Mutating a nanobody against the quinol monooxygenase YgiN

The target was the quinol monooxygenase YgiN from Bacteroidota.

Target sequence: MKSLKIILIATLMLYNINAMAQKKIEGTLAAITEITPKEGYEKDILNAVKTIQAEASKEPGCLLFSLSTKKDAHNTVVLFEIFKDEAALVSHKEQQHTKDFGKQLQGKCQDNKVTFLNTVSTLHK

Starting nanobody, numbered sequentially along the chain: QVQLQESGGGLVQAGGSLRLSCAASGSTDSIVFTGWYRQAPGKLRELVAAILPTGSTYYADSVKGRFTISRDNAKNTVYLQMNSLKAEDTAVYYCNAWTNLGGRLGDYWGQGTQVTVSS

Folding the sequences together gives this model.
Amino acid sequence: MKSLKIILIATLMLYNINAMAQKKIEGTLAAITEITPKEGYEKDILNAVKTIQAEASKEPGCLLFSLSTKKDAHNTVVLFEIFKDEAALVSHKEQQHTKDFGKQLQGKCQDNKVTFLNTVSTLHK
Amino acid sequence: QVQLQESGGGLVQAGGSLRLSCAASGSTDSIVFTGWYRQAPGKLRELVAAILPTGSTYYADSVKGRFTISRDNAKNTVYLQMNSLKAEDTAVYYCNAWTNLGGRLGDYWGQGTQVTVSS
């Protein structure tokens, strides 16, 4: 009786400790953005994306902003962004740095695609 | 390119209803945001309601429970159903579409439609 209660309590504490050791994002709005520069504009696009990444990361509702390129298409930039909710996405749209980003891309992209996602969970250390 | 055409504005008595329409044409597949803004005389333009391509919606606190945004994909048209209208809803209403493209698409606006709510 006492040994089973101690095992159950220890198991619950280990479970809670593991949950606390990982940071978890859930129930948010996410987006994958793929940008393929026109030939000759690769550096301009990468610089523009680095700039908006730095500025958007200051927004309280921007929880994560990851910048990558595709391994098999090195000029294609891939952004993975997590916003707290729809209000945070709207706030992001209204920022001057987001408007400036759109201008910087004008005429320089071969392709640009966004996919919206509902966050189930994102774990990080 | 995206072109936006608003319709459905007019004069209505307080407590009444109007339905605004925003017909989109052109490269509509690249739209990542569609919304309604309004601007009253002497005030800044404000976001009233928005719909994402996923169907998620946003409403300003001043219109929650009274306004409903919806989309008819077959017609490429976004609607704003405005119920229980108040004098403070009097404004020019603008349709907006935001694209995440650099070269061909961007931030697009209709010409606006007047909504006047009489007391």

All structures and outcomes here were computed by a predictive model, and none was checked by experiment.

Round 1 introduced L52Q in the nanobody's CDR2, with L101F and G102S in CDR3. The old residues had no assignable partners, because the model could not place the starting design on the target with confidence. The variant was less likely to bind, by the model. Its placement was also uncertain, and the starting sequence remained the working design.

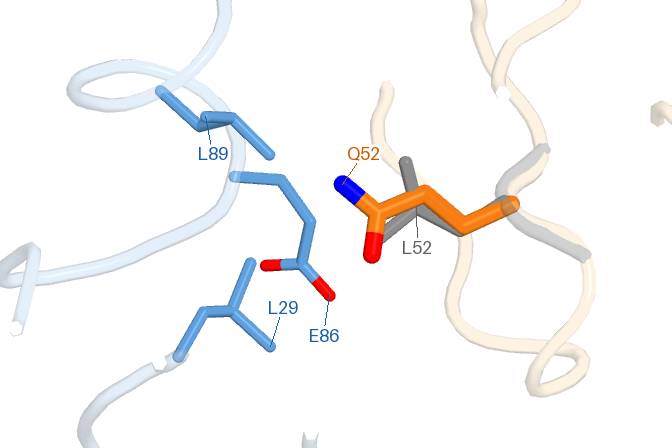
L52Q near target L29, E86 and L89, with the old binder laid onto the new pose, the old side chain in gray, the new one in orange and target residues in blue. The close-ups each come from a single predicted structure, whose polar contacts are dashed; the text follows the consensus of the predictions, so the two can differ.

Round 2 paired F33Y in CDR1 with L52Y in CDR2, neither site having known contacts. The model rated binding less likely. The tyrosines offered rings and hydroxyl groups, but no dependable complex emerged to show how they were used.

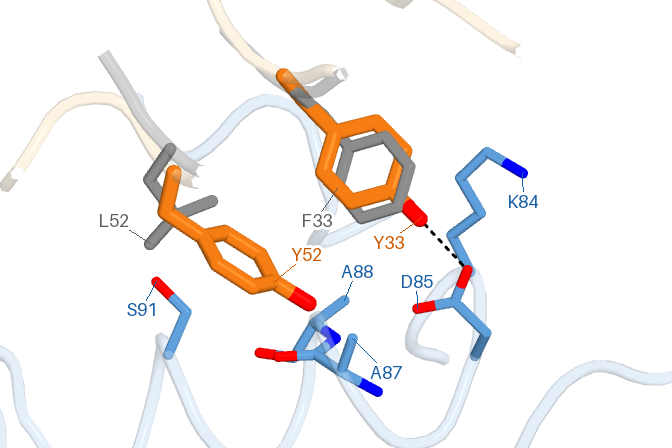
L52Y and F33Y near target K84, D85, A87, A88 and S91, with the old binder superimposed on the new pose.

Round 3 tested F33E alone, replacing a CDR1 ring whose partners were unknown. The predicted chance of binding fell, and the pose stayed unresolved. Losing a hydrophobic surface or adding a negative charge could each have been responsible.

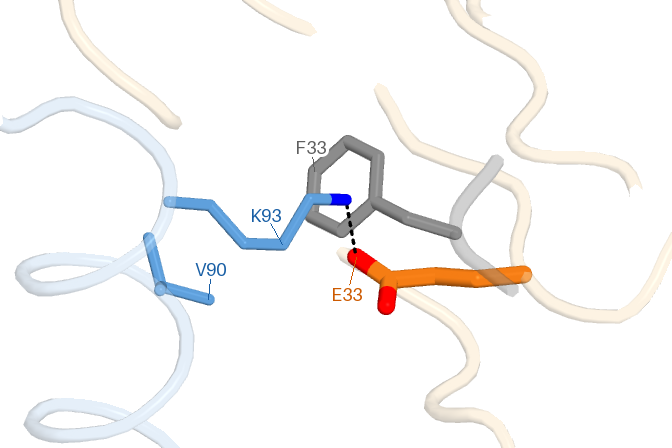
F33E with target V90 and K93.

Round 4 changed two leucines with no established contacts, through L52W in CDR2 and L101S in CDR3. This variant was less likely to bind, according to the model. With no reliable structure, the added bulk in one loop could not be separated from the added polarity in the other.

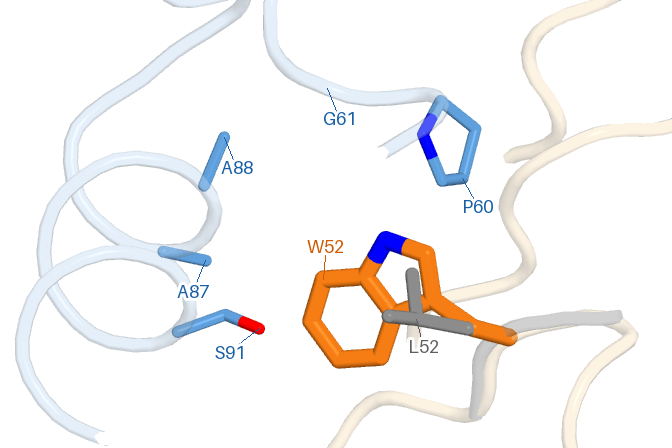
L52W near target P60, G61, A87, A88 and S91, with the old binder overlaid on the new pose.

Round 5 combined T54S and Y58M in CDR2 with G102T in CDR3, all at sites without known partners. Binding became less likely in the prediction. The mutations removed a methyl group, an aromatic ring and some backbone freedom, respectively, but no trustworthy contacts pointed to a cause.

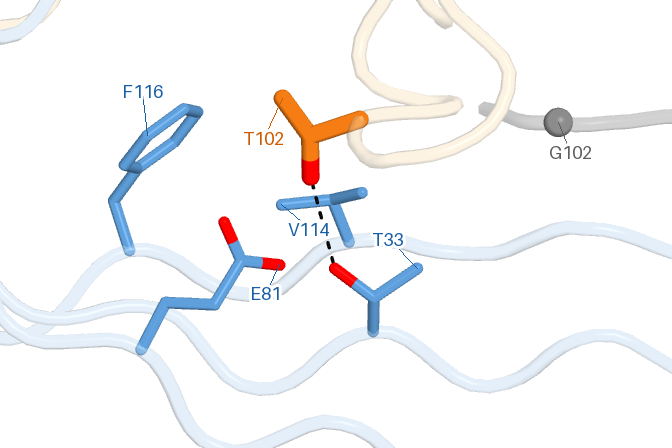
G102T near target T33, E81, V114 and F116, with the old binder laid onto the new pose.

Round 6 made F33E in CDR1 together with W98Q and L101S in CDR3. What the three hydrophobic residues had touched was unknown. The model judged the variant less likely to bind and could not settle its position. Stripping so much nonpolar surface may have left the loops little to bury against the target.

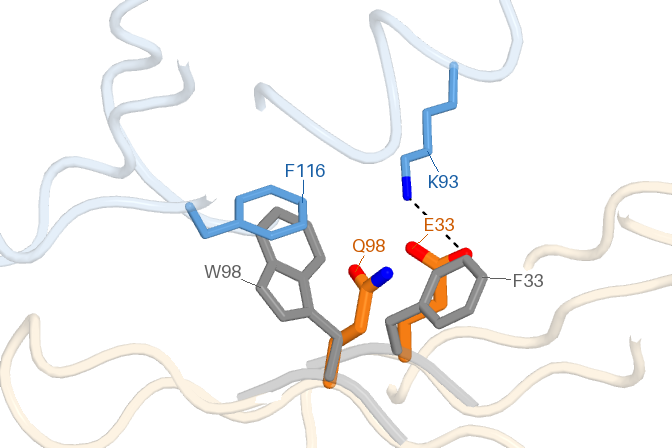
W98Q and F33E near target K93 and F116, with the old binder superimposed on the new pose.

Round 7 tried T57H, at a CDR2 threonine with no assigned contacts. Histidine lowered the modelled likelihood of binding. The pose remained doubtful and offered no explanation.

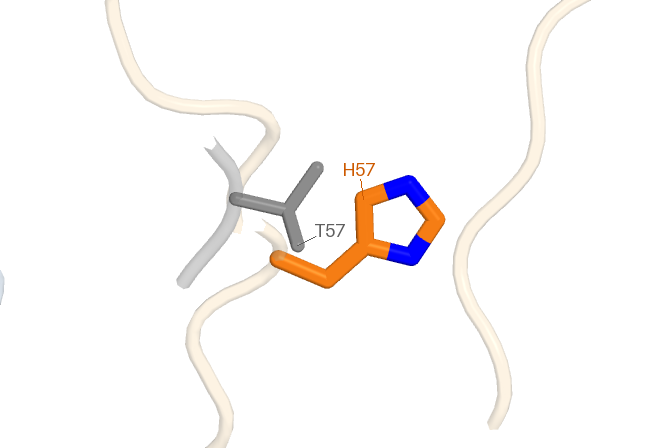
T57H, with no target residue near enough to be drawn.

Round 8 brought T57Y and Y58D into CDR2 and L101F into CDR3, again with no known contacts for the old residues. By the model, the result was less likely to bind. Shifting the tyrosine by one position and adding an acid and a phenylalanine produced no convincing interface.

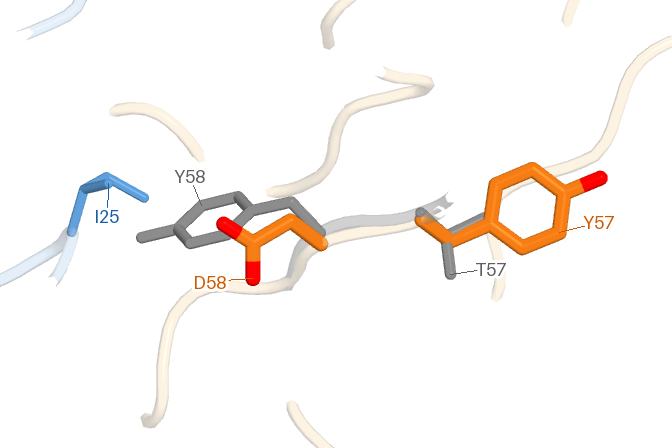
Y58D and T57Y near target I25, with the old binder overlaid on the new pose.

Round 9 changed each loop, with F33Y in CDR1, P53R in CDR2 and W98F in CDR3. None of the original residues had a defined partner. The prediction made binding less likely and left the pose uncertain. Removing the proline might have altered the shape of CDR2, though no mutation could be singled out. The working design was still the starting sequence.

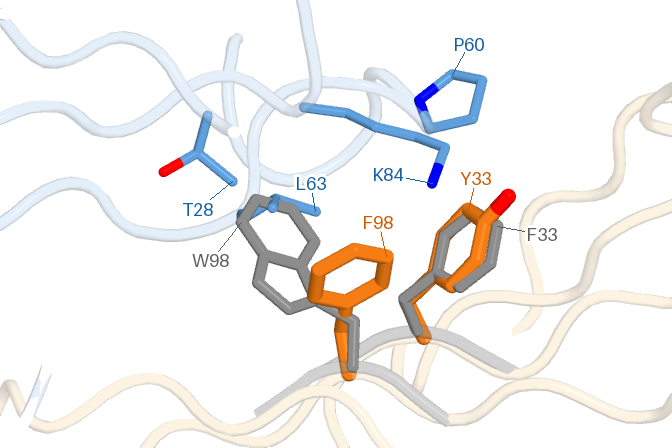
W98F and F33Y near target T28, P60, L63 and K84, with the old binder laid onto the new pose.

Round 10 introduced T54I and S56R, replacing two small polar CDR2 residues with no known contacts. The variant was far more likely to bind, by the model, and both mutations entered the working design. The nanobody now had a well-defined pose. Its I54 packed against target F116, while its R56 formed a salt bridge with target E86, lay against that residue and L29, and hydrogen-bonded to N118 and the backbone of T28. Arginine's long reach and positive charge plausibly anchored the loop, although the two mutations had not been separated.

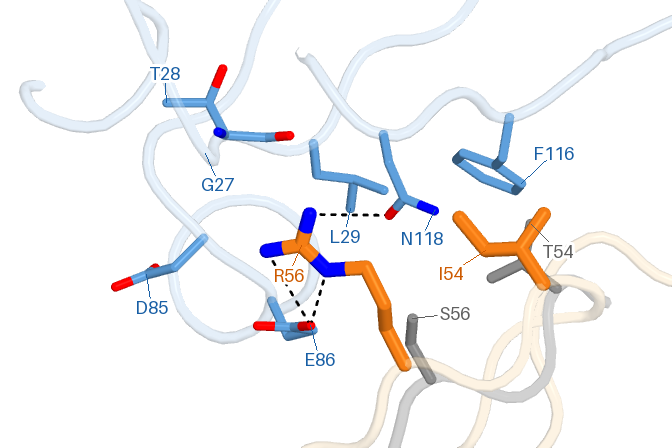
S56R and T54I with target G27, T28, L29, D85, E86, F116 and N118.

Round 11 made L52V in CDR2, N96E and N100S in CDR3. Binder L52 had sat against target L29, L89 and F116, binder N96 had grazed target K93, and binder N100 had rested on target N112. The predicted likelihood of binding dropped sharply, and the variant was discarded. The model no longer found a reliable pose. Valine may have been too short to reach the hydrophobic patch, and either CDR3 mutation could have added to the loss.

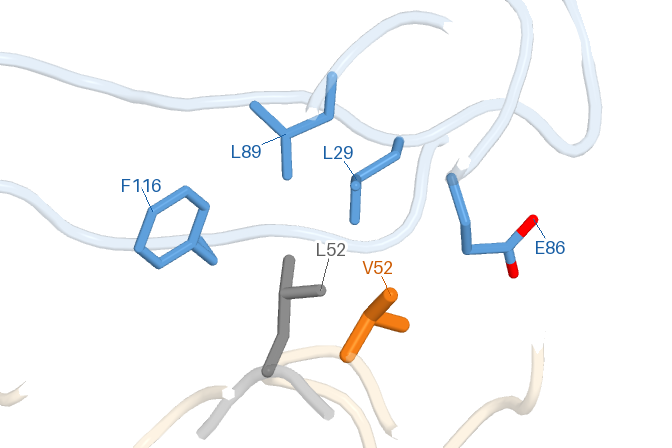
L52V with target L29, E86, L89 and F116.

Round 12 combined F33Y in CDR1, L52F in CDR2 and W98F in CDR3. Binder F33 had packed on target V90 and K93, L52 on target L29, L89 and F116, and W98 on target K93 and T98. The model found this variant far more likely to bind, and all three mutations were carried forward.

The pose shifted. Binder Y33 kept target V90 and K93, F52 lay along the target helix at E86, L89 and V90, and F98 touched target K93 and F116. Framework residues Y37 and L47 gained packing against target E94, and binder N100 gained a hydrogen bond to the backbone of target V114. In exchange, binder V32 left target V114, I54 left target F116, and Y37 lost its hydrogen bond to target K93. The resized rings probably let the nanobody seat better across helix and strand. F33Y and W98F had both appeared in the unfavorable round 9, so their value may have depended on the accompanying mutations.

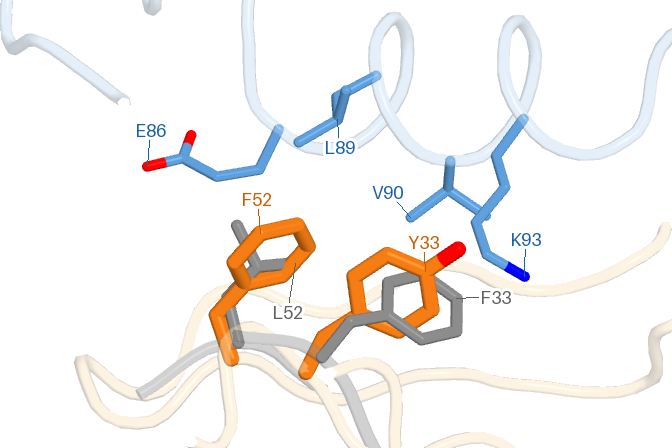
L52F and F33Y with target E86, L89, V90 and K93, the old binder superimposed on the new pose.

Round 13 tested Y33M in CDR1 with F98Q and G103Y in CDR3. Binder Y33 had covered target V90 and K93, F98 had contacted target K93 and F116, and G103 had made a backbone-to-backbone hydrogen bond with target V114. Binding was much less likely in the model, so the working design stood.

In an altered pose, binder M33 only brushed target K93, and Q98 hydrogen-bonded to it. Binder Y103 packed on target T33, T98 and F101 and hydrogen-bonded to target E81 and H92. CDR2 picked up contacts with target F116 and L117, but the framework lost its hold on target E94. The new interactions apparently could not replace the two rings, the backbone pairing and the framework contacts.

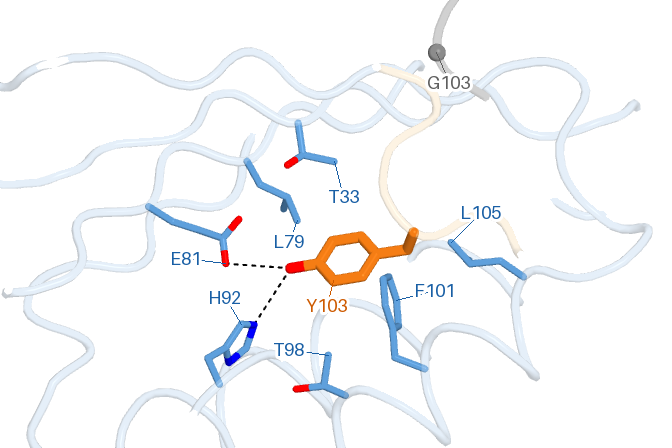
G103Y among target T33, L79, E81, H92, T98, F101 and L105, with the old binder overlaid on the new pose.

Round 14 made Y33L, R56S and F98L, one in each loop. The binder's Y33 and F98 had both packed on target K93, as well as on V90 and F116 respectively, and its R56 had lain against target E86 and formed a salt bridge with it. The variant was far less likely to bind, by the model, and was dropped. Binder L33 kept only target V90, L98 kept only target K93, and S56 made a hydrogen bond to target E86. Framework Y37 regained its bond to target K93. The shorter side chains seemed to cover too little of the site, and serine could not supply a charge pair.

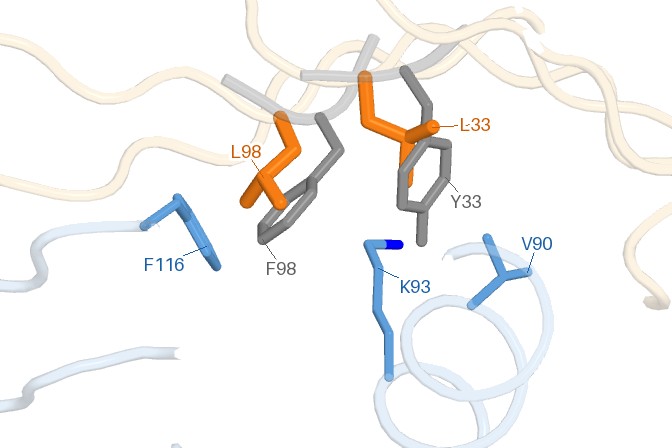
F98L and Y33L with target V90, K93 and F116.

Round 15 paired V32F in CDR1 with G103Y in CDR3. Binder V32 had rested on target F116, and G103 had been bonded to the backbone of target V114. The modelled chance of binding fell steeply, and neither mutation was kept. Binder F32 reached target L29, L89 and F116, while Y103 hydrogen-bonded to target E81 and packed on target T98 and F101. The nanobody moved, losing the packing of its L47 on target E94, F52 on L89 and R56 on E86. As in round 13, tyrosine at 103 came with a displaced pose and no pairing to V114, suggesting that glycine let the loop approach the strand closely.

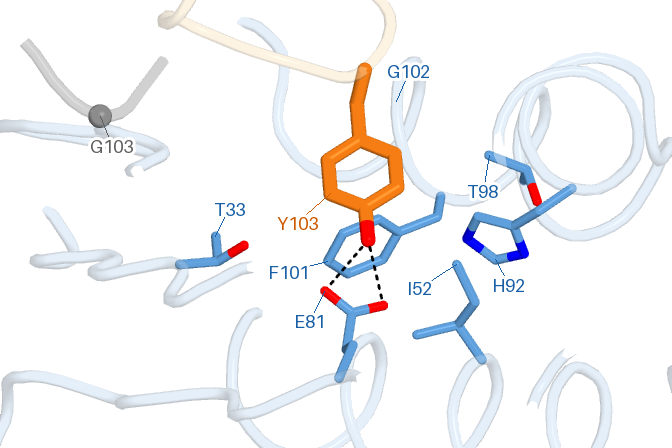
G103Y among target T33, I52, E81, H92, T98, F101 and G102, with the old binder laid onto the new pose.

Round 16 combined V32L in CDR1 with R56S in CDR2. The valine had touched target F116, and the arginine had packed and paired with target E86. The model considered binding far less likely, and the working design was unchanged. No dependable pose survived. Both variants with a larger residue at 32 had now fared badly, as had both that returned 56 to serine. Crowding and a lost charge pair were plausible causes, though neither was tested alone.

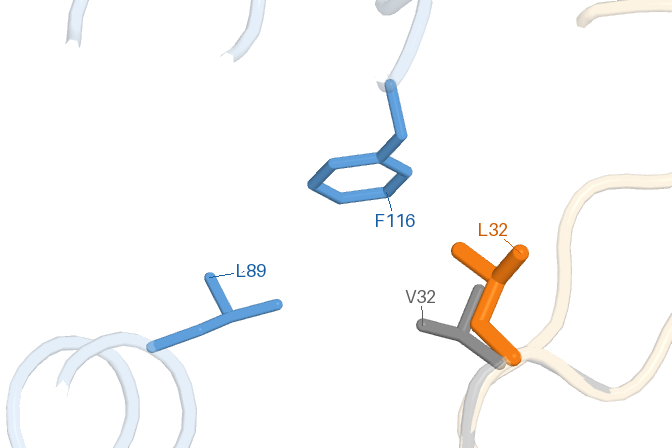
V32L near target L89 and F116, with the variant laid onto the earlier design's pose.

Round 17 tested I54T, restoring the original CDR2 residue. Since the shift in round 12, the isoleucine had made only glancing contact with target E86. The variant was more likely to bind, by the model, and became the working design. Threonine touched E86 just as lightly, so the contacts did not explain the gain. A polar side chain may have suited a position that no longer packed on target F116.

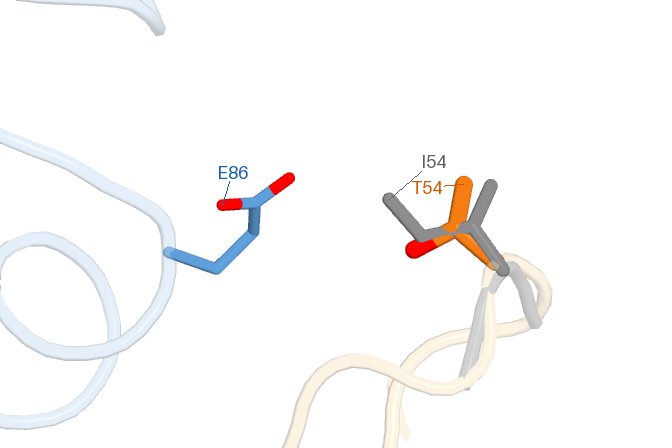
I54T beside target E86.

Round 18 made F98Y and D107L in CDR3. Binder F98 had packed on target K93 and F116, and D107 had formed a salt bridge with the same lysine. The predicted likelihood of binding dropped by a wide margin, and the variant was set aside. Its pose could not be established. Leucine could not pair with the lysine's charge, and the added hydroxyl at 98 may have fitted poorly, but their shares of the loss were unknown.

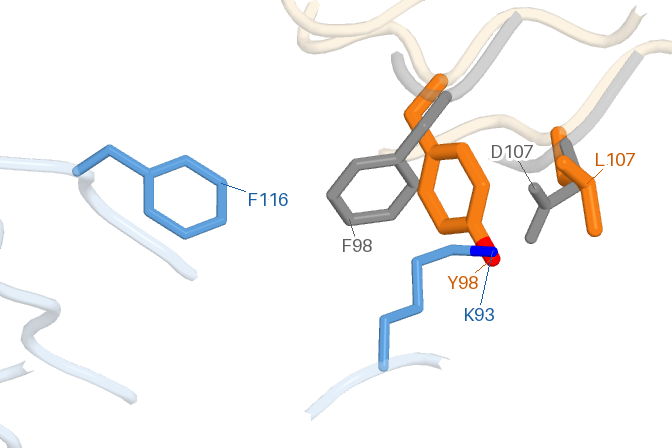
F98Y and D107L near target K93 and F116, with the variant superimposed on the earlier design's pose.

The best design overall came from round 17 and differed from the start by F33Y, L52F, S56R and W98F. By the model, it was far more likely to bind than the starting nanobody, and its interface was predicted with confidence.

Final sequence: QVQLQESGGGLVQAGGSLRLSCAASGSTDSIVYTGWYRQAPGKLRELVAAIFPTGRTYYADSVKGRFTISRDNAKNTVYLQMNSLKAEDTAVYYCNAFTNLGGRLGDYWGQGTQVTVSS

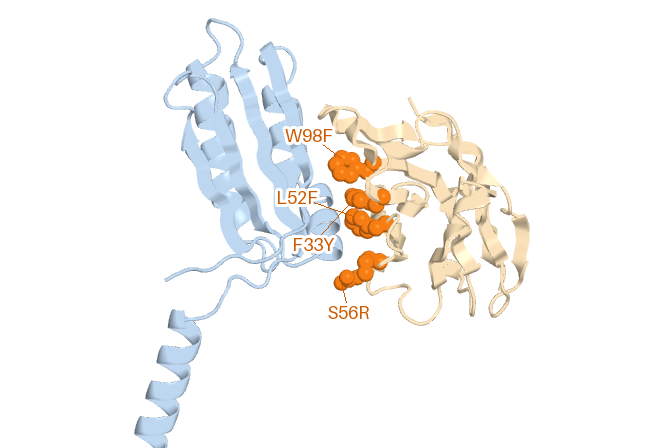
The whole final complex, with the target in pale blue, the binder in pale orange and the side chains that differ from the start as orange spheres.

Against this target, the predictions favored a binder spanning the helical surface from E86 to E94 and the strand from D111 to F116. Aromatic side chains suited the center, with binder Y33 on target V90 and K93, F52 on E86, L89 and V90, Y58 on A87 and V90, and F98 on K93 and F116. Compact nonpolar residues filled in around them, with binder A50 on target V90, V32 on F116, and L105 on V114 and F116.

Charged and polar groups completed the modelled site. Binder R56 lay against target E86, while binder D107 and R104 formed salt bridges with target K93 and D111, and R104 also bonded to the backbone of N112. Binder N100 and G103 hydrogen-bonded to the backbone of target V114, and framework Y37 and L47 held target E94. A small polar threonine was preferred to isoleucine at peripheral position 54.

The predictions disfavored variants that replaced the rings at binder positions 33 and 98 with nonaromatic residues, shortened 52, enlarged 32 or 103, or removed the charges at 56 or 107. Most of this evidence came from combined mutations, so it applied less firmly to any single position. New contacts did not help in the model when they came at the cost of the established pose.